# Mutating a minibinder against a RES domain-containing protein

The target was a RES domain-containing protein: MMLVYRIASCQHINDLSGKGAALYGGRWNSKDIHMVYTAESAALALLETVVHIGKIPERGYCMITIKIPSDKILRTKPDKLPADWHKNPAPDILKTFGDQYIDEGKYVAMQVPSVIMPEGHNFLLNPAHADFKKVKITAQRTLTIDERLLHARGIQ

The starting binder was: SNSLTLGVPELIEIFKDEPETMKVFLRVLFEMFRKKMGPEEFREALEDHAREGAGNPDFMEVVREFMQ

Structure prediction before any mutation:
């Protein structure tokens, strides 16, 4: 078992169905493919939240710690990916890789390099996998920005 | 029920084992401040953060980058 981390709105944080990814698609999944995006550490989850949305999380963001099986992980390496894997918009072939991993059903998670910090990893969970019943949220916390970090202008 | 208020000490603790990740996070954060604030307000905010993070050399590396 290992720990992974996810930050999302507190309204949706306990939903591990992958509905959000299925509704909009993502870097590693087509629309209608259910996938749960997680990071290998709380630090990486926080960095990706800030970079991806262009702001520090305010009220309404939550972080969960998720315990997952570690014996059925499809591990990828950057040198096995297309050279442009890190670009925005993402090359469509990444969605094909993610969709195939989900459809094959052999692995409970796919480990991919983080676009922001390629030395770090994200874990893309398959909610349809038989071992997903072993996946457990072990902690949850609300994230609030200390207003001094933002130091808004004093005109109110 | 469990909540975390993210201030400078809390960020340093979260990133304590990932100094390169912290530096990238801080560069994004300080660039956001710089774009949101006027030059004097940004400098004052950066000086306040420098005082809170003065004991961390990786934190101060980024502070020095933005003080230039």
């Amino acid at each position: 078992m290992m720990l992974v981390y996810r930050i999302a709105s507190c309204q949706h944080i306990n939903d591990l169905s992958g509905k959000g990814a299925a509704l909009y698609g993502g870097r590693w999944n087509s629309k209608d493919i259910h996938m749960v995006y997680t990071a290998e550490s709380a630090a990486l989850a926080l960095l990706e939240t800030v970079v991806h949305i262009g702001k520090i999380p305010e009220r309404g963001y939550c972080m969960i710690t998720i315990k997952i099986p570690s014996d059925k992980i499809l591990r990828t390496k950057p040198d096995k990916l297309p050279a442009d894997w890190h670009k925005n918009p993402a090359p469509d072939i990444l969605k094909t890789f993610g969709d195939q991993y989900i459809d094959e059903g052999k692995y409970v998670a796919m480990q991919v390099p983080s676009v922001i910090m390629p030395e770090g990893h994200n874990f893309l969970l398959n909610p349809a996998h038989a071992d997903f019943k072993k996946v457990k949220i072990t902690a949850q916390r609300t994230l609030t920005i200390d207003e001094r970090l933002l130091h808004a202008r004093g005109i109110q | 029920s469990n909540s975390l208020t993210l201030g400078v000490p809390e960020l340093i603790e979260i990133f304590k084992d990932e100094p390169e990740t912290m530096k990238v996070f801080l560069r994004v954060l300080f660039e956001m401040f710089r774009k949101k604030m006027g030059p004097e307000e940004f400098r004052e905010a950066l000086e306040d953060h420098a005082r809170e993070g003065a004991g961390n050399p990786d934190f101060m590396e980024v502070v020095r980058e933005f003080m230039q």

All structures and binding effects described here were predicted by computation rather than measured.

## 1. p.Gly7Leu/p.His49Gln

The way I saw it, p.Gly7Leu/p.His49Gln was a large predicted loss for binding. The binder's loop residue Gly7 had grazed target Asp146 and Leu149, while His49, in its third helix, had rested against that leucine and hydrogen-bonded to its backbone. The variant could not be placed reliably, and neither mutation could be blamed alone. The starting design remained the template, the best so far and the base for the next step.

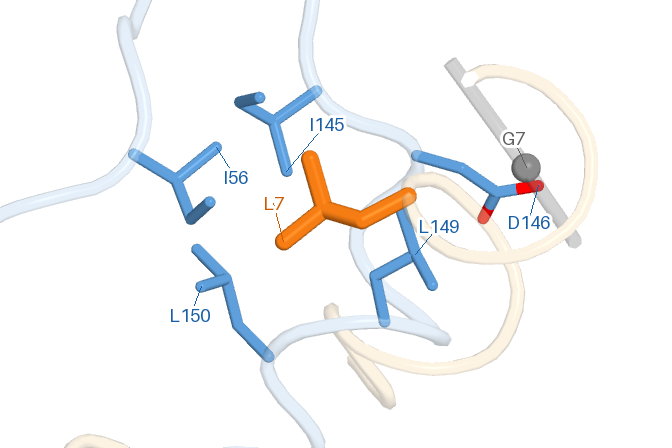
p.Gly7Leu is overlaid on the earlier pose, with the old residue gray, the new one orange and target residues, including Asp146 and Leu149, blue. Here and below, any dashes link polar atoms that lie close in one sampled model; the description keeps to bonds found in a majority of the models.

## 2. p.Glu18Asp

The mutation p.Glu18Asp was likely a major setback, according to the prediction. From a binder loop, Glu18 had hydrogen-bonded to target Ser41 and leaned on Ala43. With aspartate, no trustworthy complex emerged. It kept the charge but was a carbon shorter, suggesting that reach mattered.

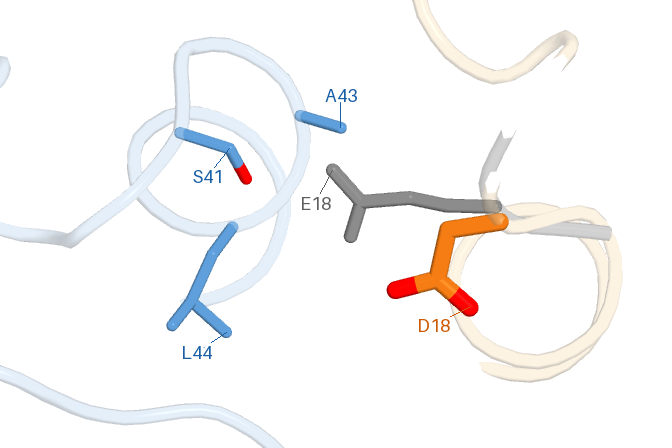
p.Glu18Asp is overlaid on the earlier pose beside target Ser41, Ala43 and Leu44.

## 3. p.Leu29Phe

Carrying p.Leu29Phe, the binder was predicted to bind far worse than the template. Leu29, in its second helix, had nestled against target Ile56. The variant had no dependable binding arrangement, perhaps because a rigid ring could not fit where leucine had.

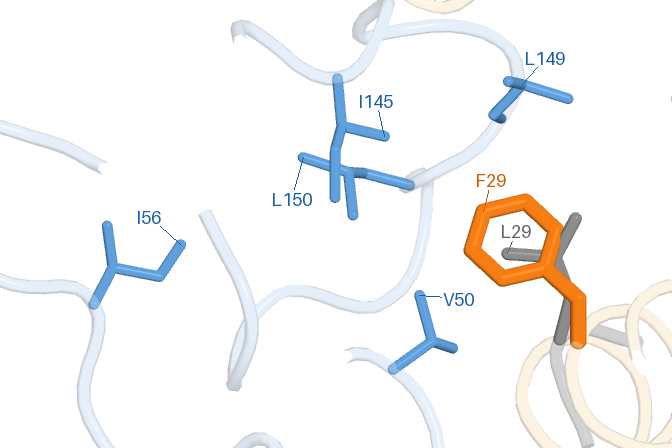
p.Leu29Phe appears with target Val50, Ile56 and Leu150.

## 4. p.Glu18Lys

When it came to p.Glu18Lys, modelled binding got worse. Lysine kept the contact with target Ala43 and traded the Ser41 hydrogen bond for a salt bridge to target Glu40, while binder Val28 lost target Val50. Reversing the charge cost less than shortening the side chain had, again hinting that length counted here.

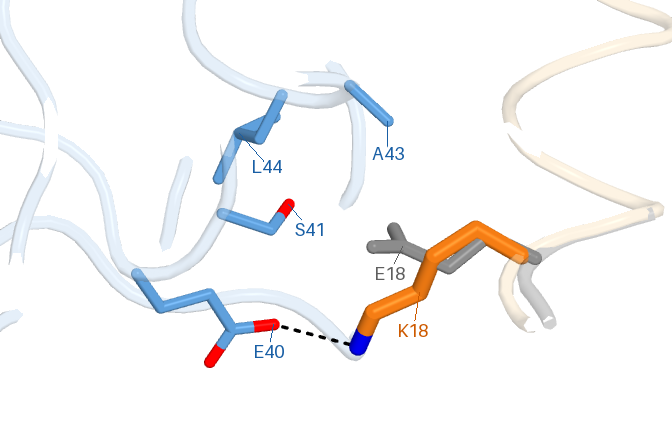
p.Glu18Lys is shown with target Glu40, Ser41 and Ala43.

## 5. p.Glu52Gln

With p.Glu52Gln made, recognition of the target was expected to improve, and this variant became the template. Glu52, in the binder's third helix, had only brushed target Arg148, and the neutral glutamine made no lasting contact. The contacts did not explain the gain.

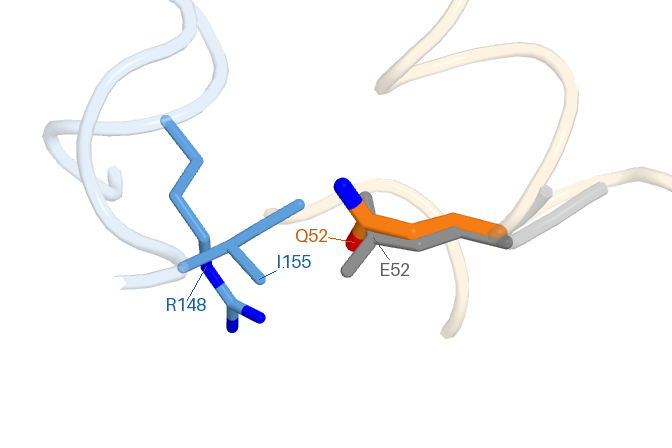
p.Glu52Gln appears with target Arg148 and Ile155.

## 6. p.Ser3Thr

For p.Ser3Thr, predicted binding moved in no clear direction, so the template stayed. On the binder's strand, serine had skimmed target Arg141 and Thr142, whereas threonine skimmed Thr142 and Thr144. Binder Thr5 gained a hydrogen bond to target Thr144, without evident benefit.

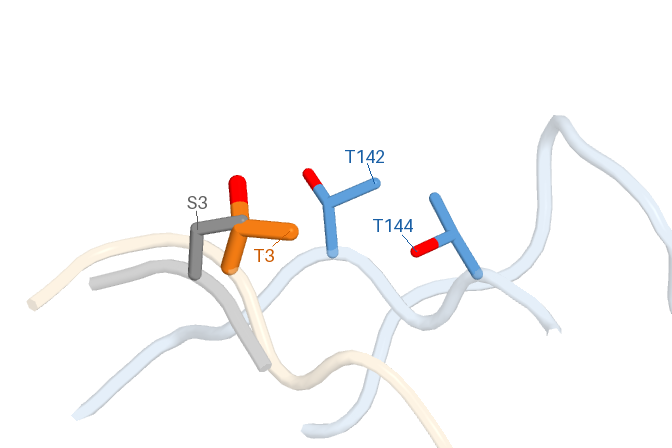
p.Ser3Thr is shown with target Thr142 and Thr144.

## 7. p.Ile14Leu

As I read it, p.Ile14Leu was a loss for predicted binding. Ile14, in the binder's first helix, had sat against target Ala43, but leucine only grazed Ala42, Ala43 and Leu46. Moving the side chain's branch point probably loosened the fit, and added packing between binder Glu41 and target Arg153 did not compensate.

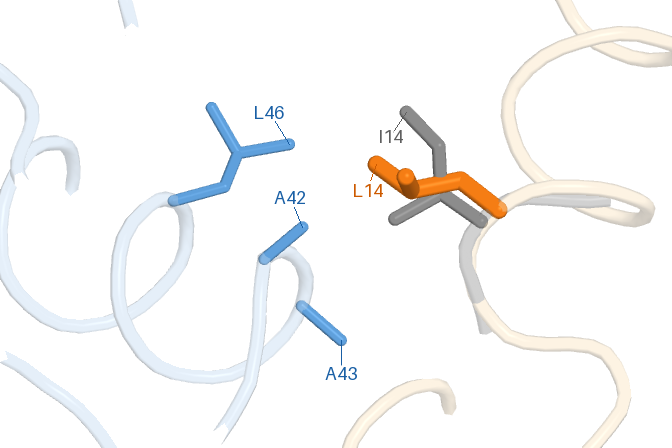
p.Ile14Leu appears with target Ala42, Ala43 and Leu46.

## 8. p.Val24Gly/p.Asp48Glu

The pair p.Val24Gly/p.Asp48Glu was predicted to be a severe setback. Val24, in the binder's second helix, had pressed against target Leu47 and Met117, while Asp48, in its third, had no persistent partner. No reliable complex resulted. Glycine removes hydrophobic surface and destabilizes helices, making it the likelier culprit, though this step did not isolate it.

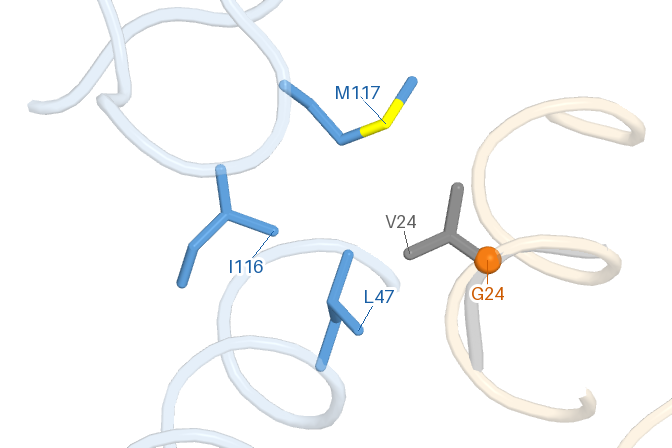
p.Val24Gly is overlaid on the earlier pose beside target Leu47, Ile116 and Met117.

## 9. p.Val24Phe

Carrying p.Val24Phe, the binder was expected to bind much worse than the template. Valine's fit against target Leu47 and Met117 gave way to an uncertain placement of the whole binder. The ring was suitably hydrophobic but probably too bulky.

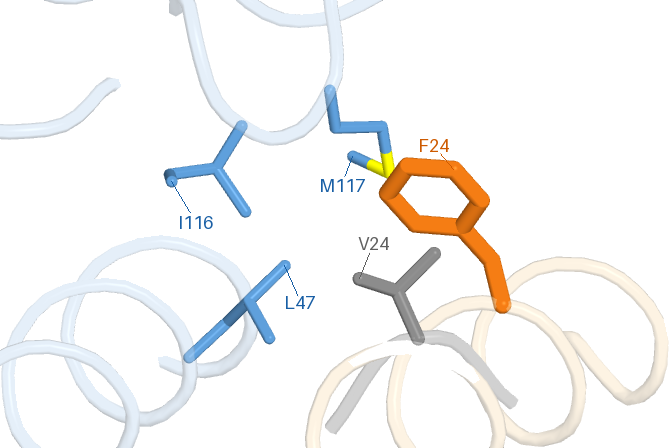
p.Val24Phe is shown with target Leu47, Ile116 and Met117.

## 10. p.Val24Leu

As for p.Val24Leu, computed binding got far worse. Leucine still reached target Leu47 and Met117, but binder Leu6 lost target Leu46, and binder Glu18 and Thr21 both lost target Ala43. The longer side chain may have nudged the surfaces apart. Together, the variants at this position suggested a space sized for valine.

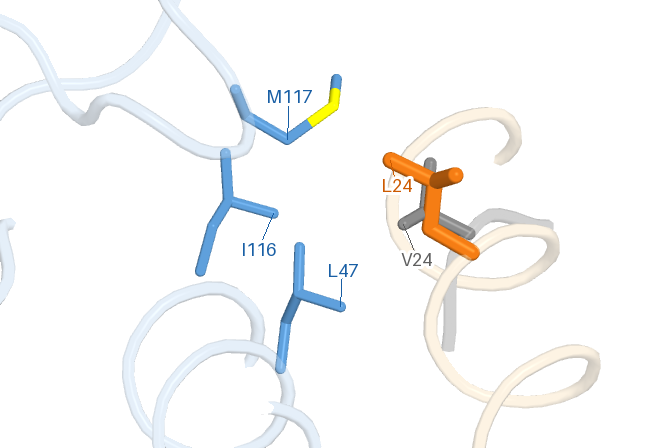
p.Val24Leu appears with target Leu47, Ile116 and Met117.

## 11. p.Met37Ile

With p.Met37Ile in place, recognition was predicted to deteriorate. Met37, in a binder loop, had lain against target His151. The shorter, stiffer isoleucine found no stable contact, perhaps for lack of reach, although binder Glu41 picked up target Ala152.

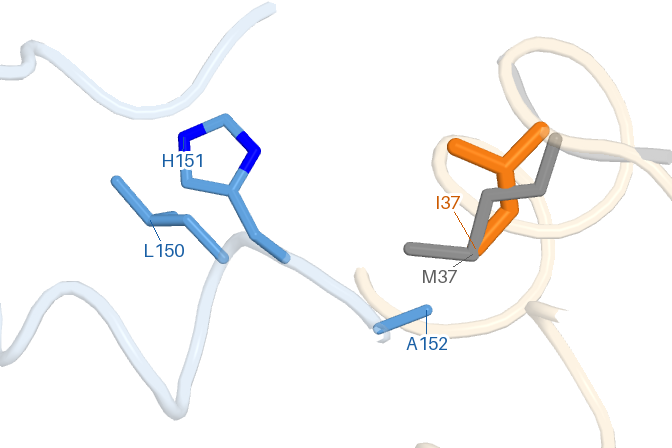
p.Met37Ile is shown with target Leu150, His151 and Ala152.

## 12. p.Thr21Ile

For p.Thr21Ile, the direction of predicted binding was steeply downward. Thr21, in the binder's second helix, had been tucked against target Ala43 and Leu47, and the variant could not be positioned with confidence. Despite those hydrophobic neighbours, isoleucine may have been too large, or threonine's hydroxyl may have supported the local structure.

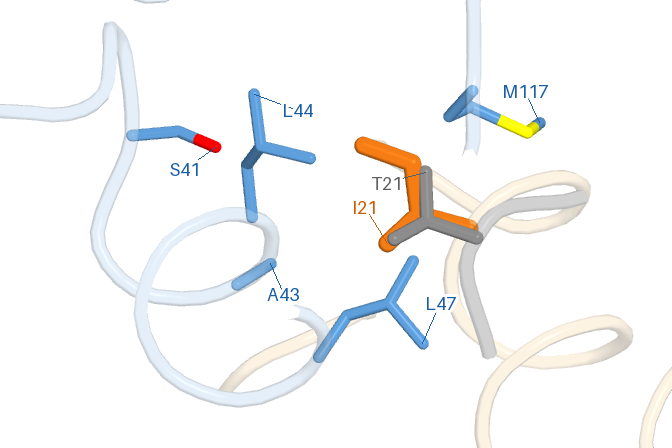
p.Thr21Ile appears with target Ala43, Leu47 and Met117.

## 13. p.Asn2Asp/p.Ala45Leu

To my eye, p.Asn2Asp/p.Ala45Leu was a gain for predicted binding, and both mutations joined the template. On the binder's strand, Asp2 kept asparagine's backbone hydrogen bond to target Thr142. In its third helix, where alanine had made no steady contact, Leu45 lightly touched target Leu149 through Ala152.

Binder Thr21 gained target Met117, and binder Met32 gained target Val50. Against that, binder Glu18 and Met37 lost their packing on target Ala43 and His151 respectively, and binder Glu10 approached the target's similarly charged Asp146. Neither mutation could be credited alone.

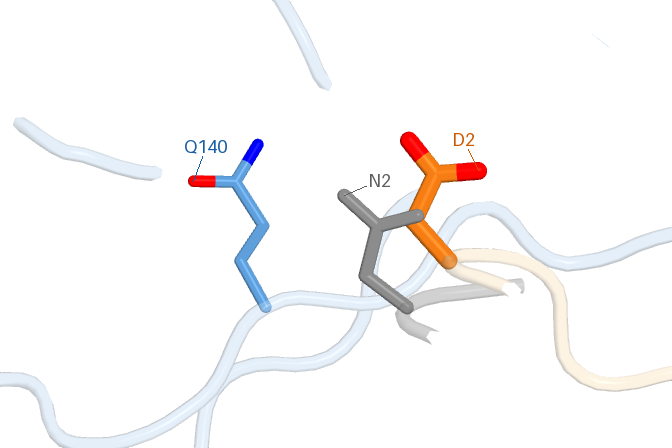
p.Asn2Asp is shown with target Gln140.

## 14. p.His49Leu

The mutation p.His49Leu was likely a wash for modelled binding and was not kept. Leucine preserved histidine's packing against target Leu149 but could not hydrogen-bond to its backbone. Binder Thr5 gained a hydrogen bond to target Thr144, while binder Phe33 lost target Leu150. Packing alone seemed enough at position 49.

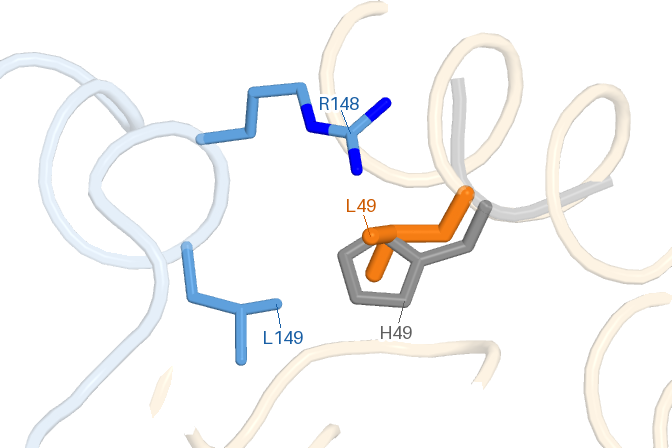
p.His49Leu appears with target Arg148 and Leu149.

## 15. p.Ser3Thr

Carrying p.Ser3Thr, the binder was now predicted to bind better than the template, and replaced it. Serine had only brushed target Arg141, Thr142 and Thr144, whereas threonine, with its extra methyl group, settled against Thr144. Binder Thr5 hydrogen-bonded to that same residue, and binder Asp2 added a backbone hydrogen bond to target Gln140. Since this mutation had been neutral in step 6, its value apparently depended on one or both changes from step 13.

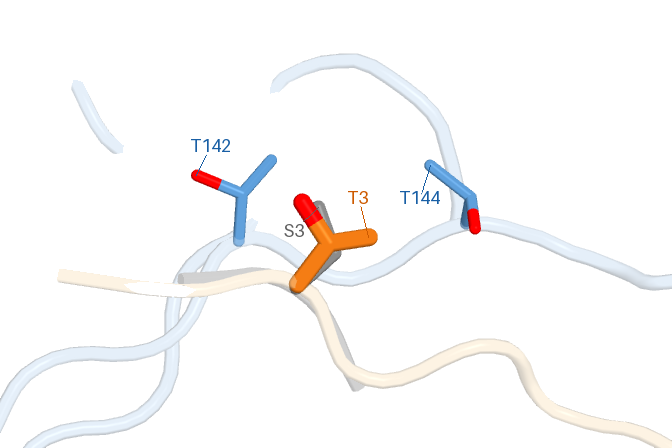
p.Ser3Thr is shown with target Thr142 and Thr144.

## 16. p.Leu6Phe

When it came to p.Leu6Phe, predicted binding got much worse. Leu6, on the binder's strand, had made backbone hydrogen bonds with target Thr144 and Asp146 while its side chain met target Leu46. The variant yielded no convincing complex, possibly because the larger ring disturbed the strand pairing.

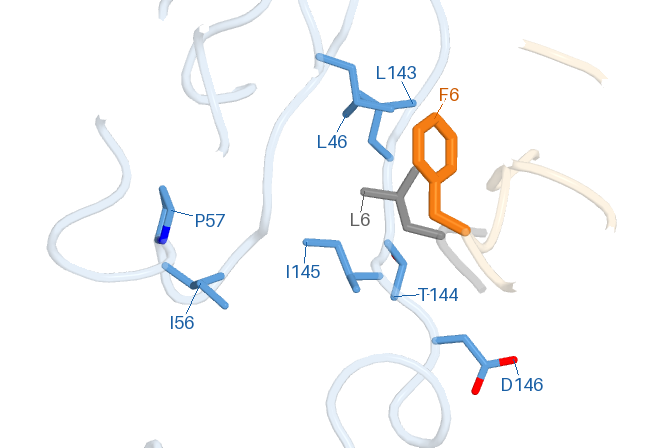
p.Leu6Phe appears with target Leu46, Thr144, Ile145 and Asp146.

## 17. p.Asp2Ser

With p.Asp2Ser made, recognition was expected to deteriorate sharply, so the template stood. Serine kept the strand's backbone hydrogen bond to target Thr142 but lost the one to Gln140, along with the salt bridge that aspartate made to target Arg141 in this template. Binder Leu45 also slipped off target Leu150. The negative charge probably helped pin down this end of the strand.

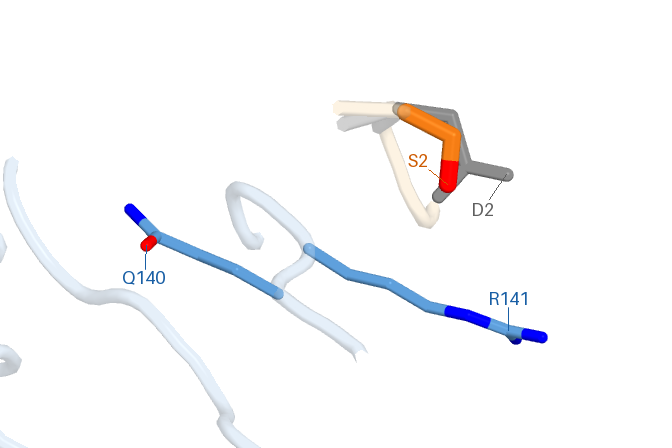
p.Asp2Ser is shown with target Gln140 and Arg141.

## What the predictions favored

The best design came from step 15, carried p.Asn2Asp/p.Ser3Thr/p.Ala45Leu/p.Glu52Gln, and was predicted to bind far better than the start, with a confidently modelled interface.

Its sequence was: SDTLTLGVPELIEIFKDEPETMKVFLRVLFEMFRKKMGPEEFRELLEDHARQGAGNPDFMEVVREFMQ

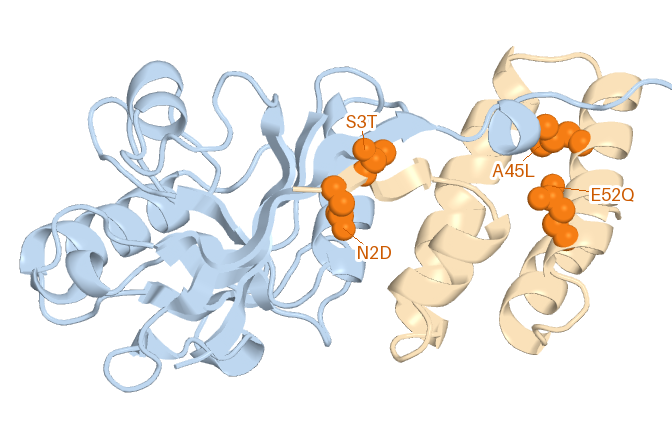
The final complex shows the target in pale blue and the binder in pale orange, with side chains that differ from the start as orange spheres.

The predictions favored a binder strand paired along target Gln140 to Asp146. It did best with a negative charge at position 2 facing target Arg141, threonines at 3 and 5 engaging target Thr144, and leucine at 6 against target Leu46.

They also favored closely fitted side chains over the target helix from Ala42 to Val51. Binder Ile14, Thr21 and Val24, all branched near the backbone, beat every replacement tried, while Phe15, Phe25, Val28 and Met32 supplied hydrophobic contacts that went untested. Nearby, binder position 18 preferred a glutamate long enough to reach target Ser41. Binder Phe33, Leu45 and His49 covered target Leu149 to His151, with leucine tolerated at 49, and glutamine was preferred to glutamate at binder position 52 for reasons the contacts left open.

The changes to avoid in the binder, by these predictions, were phenylalanine at 6, 24 or 29, extra bulk at 21 or 24, leucine at 14, isoleucine at 37, a shorter or positive side chain at 18, and trading Asp2 for neutral serine.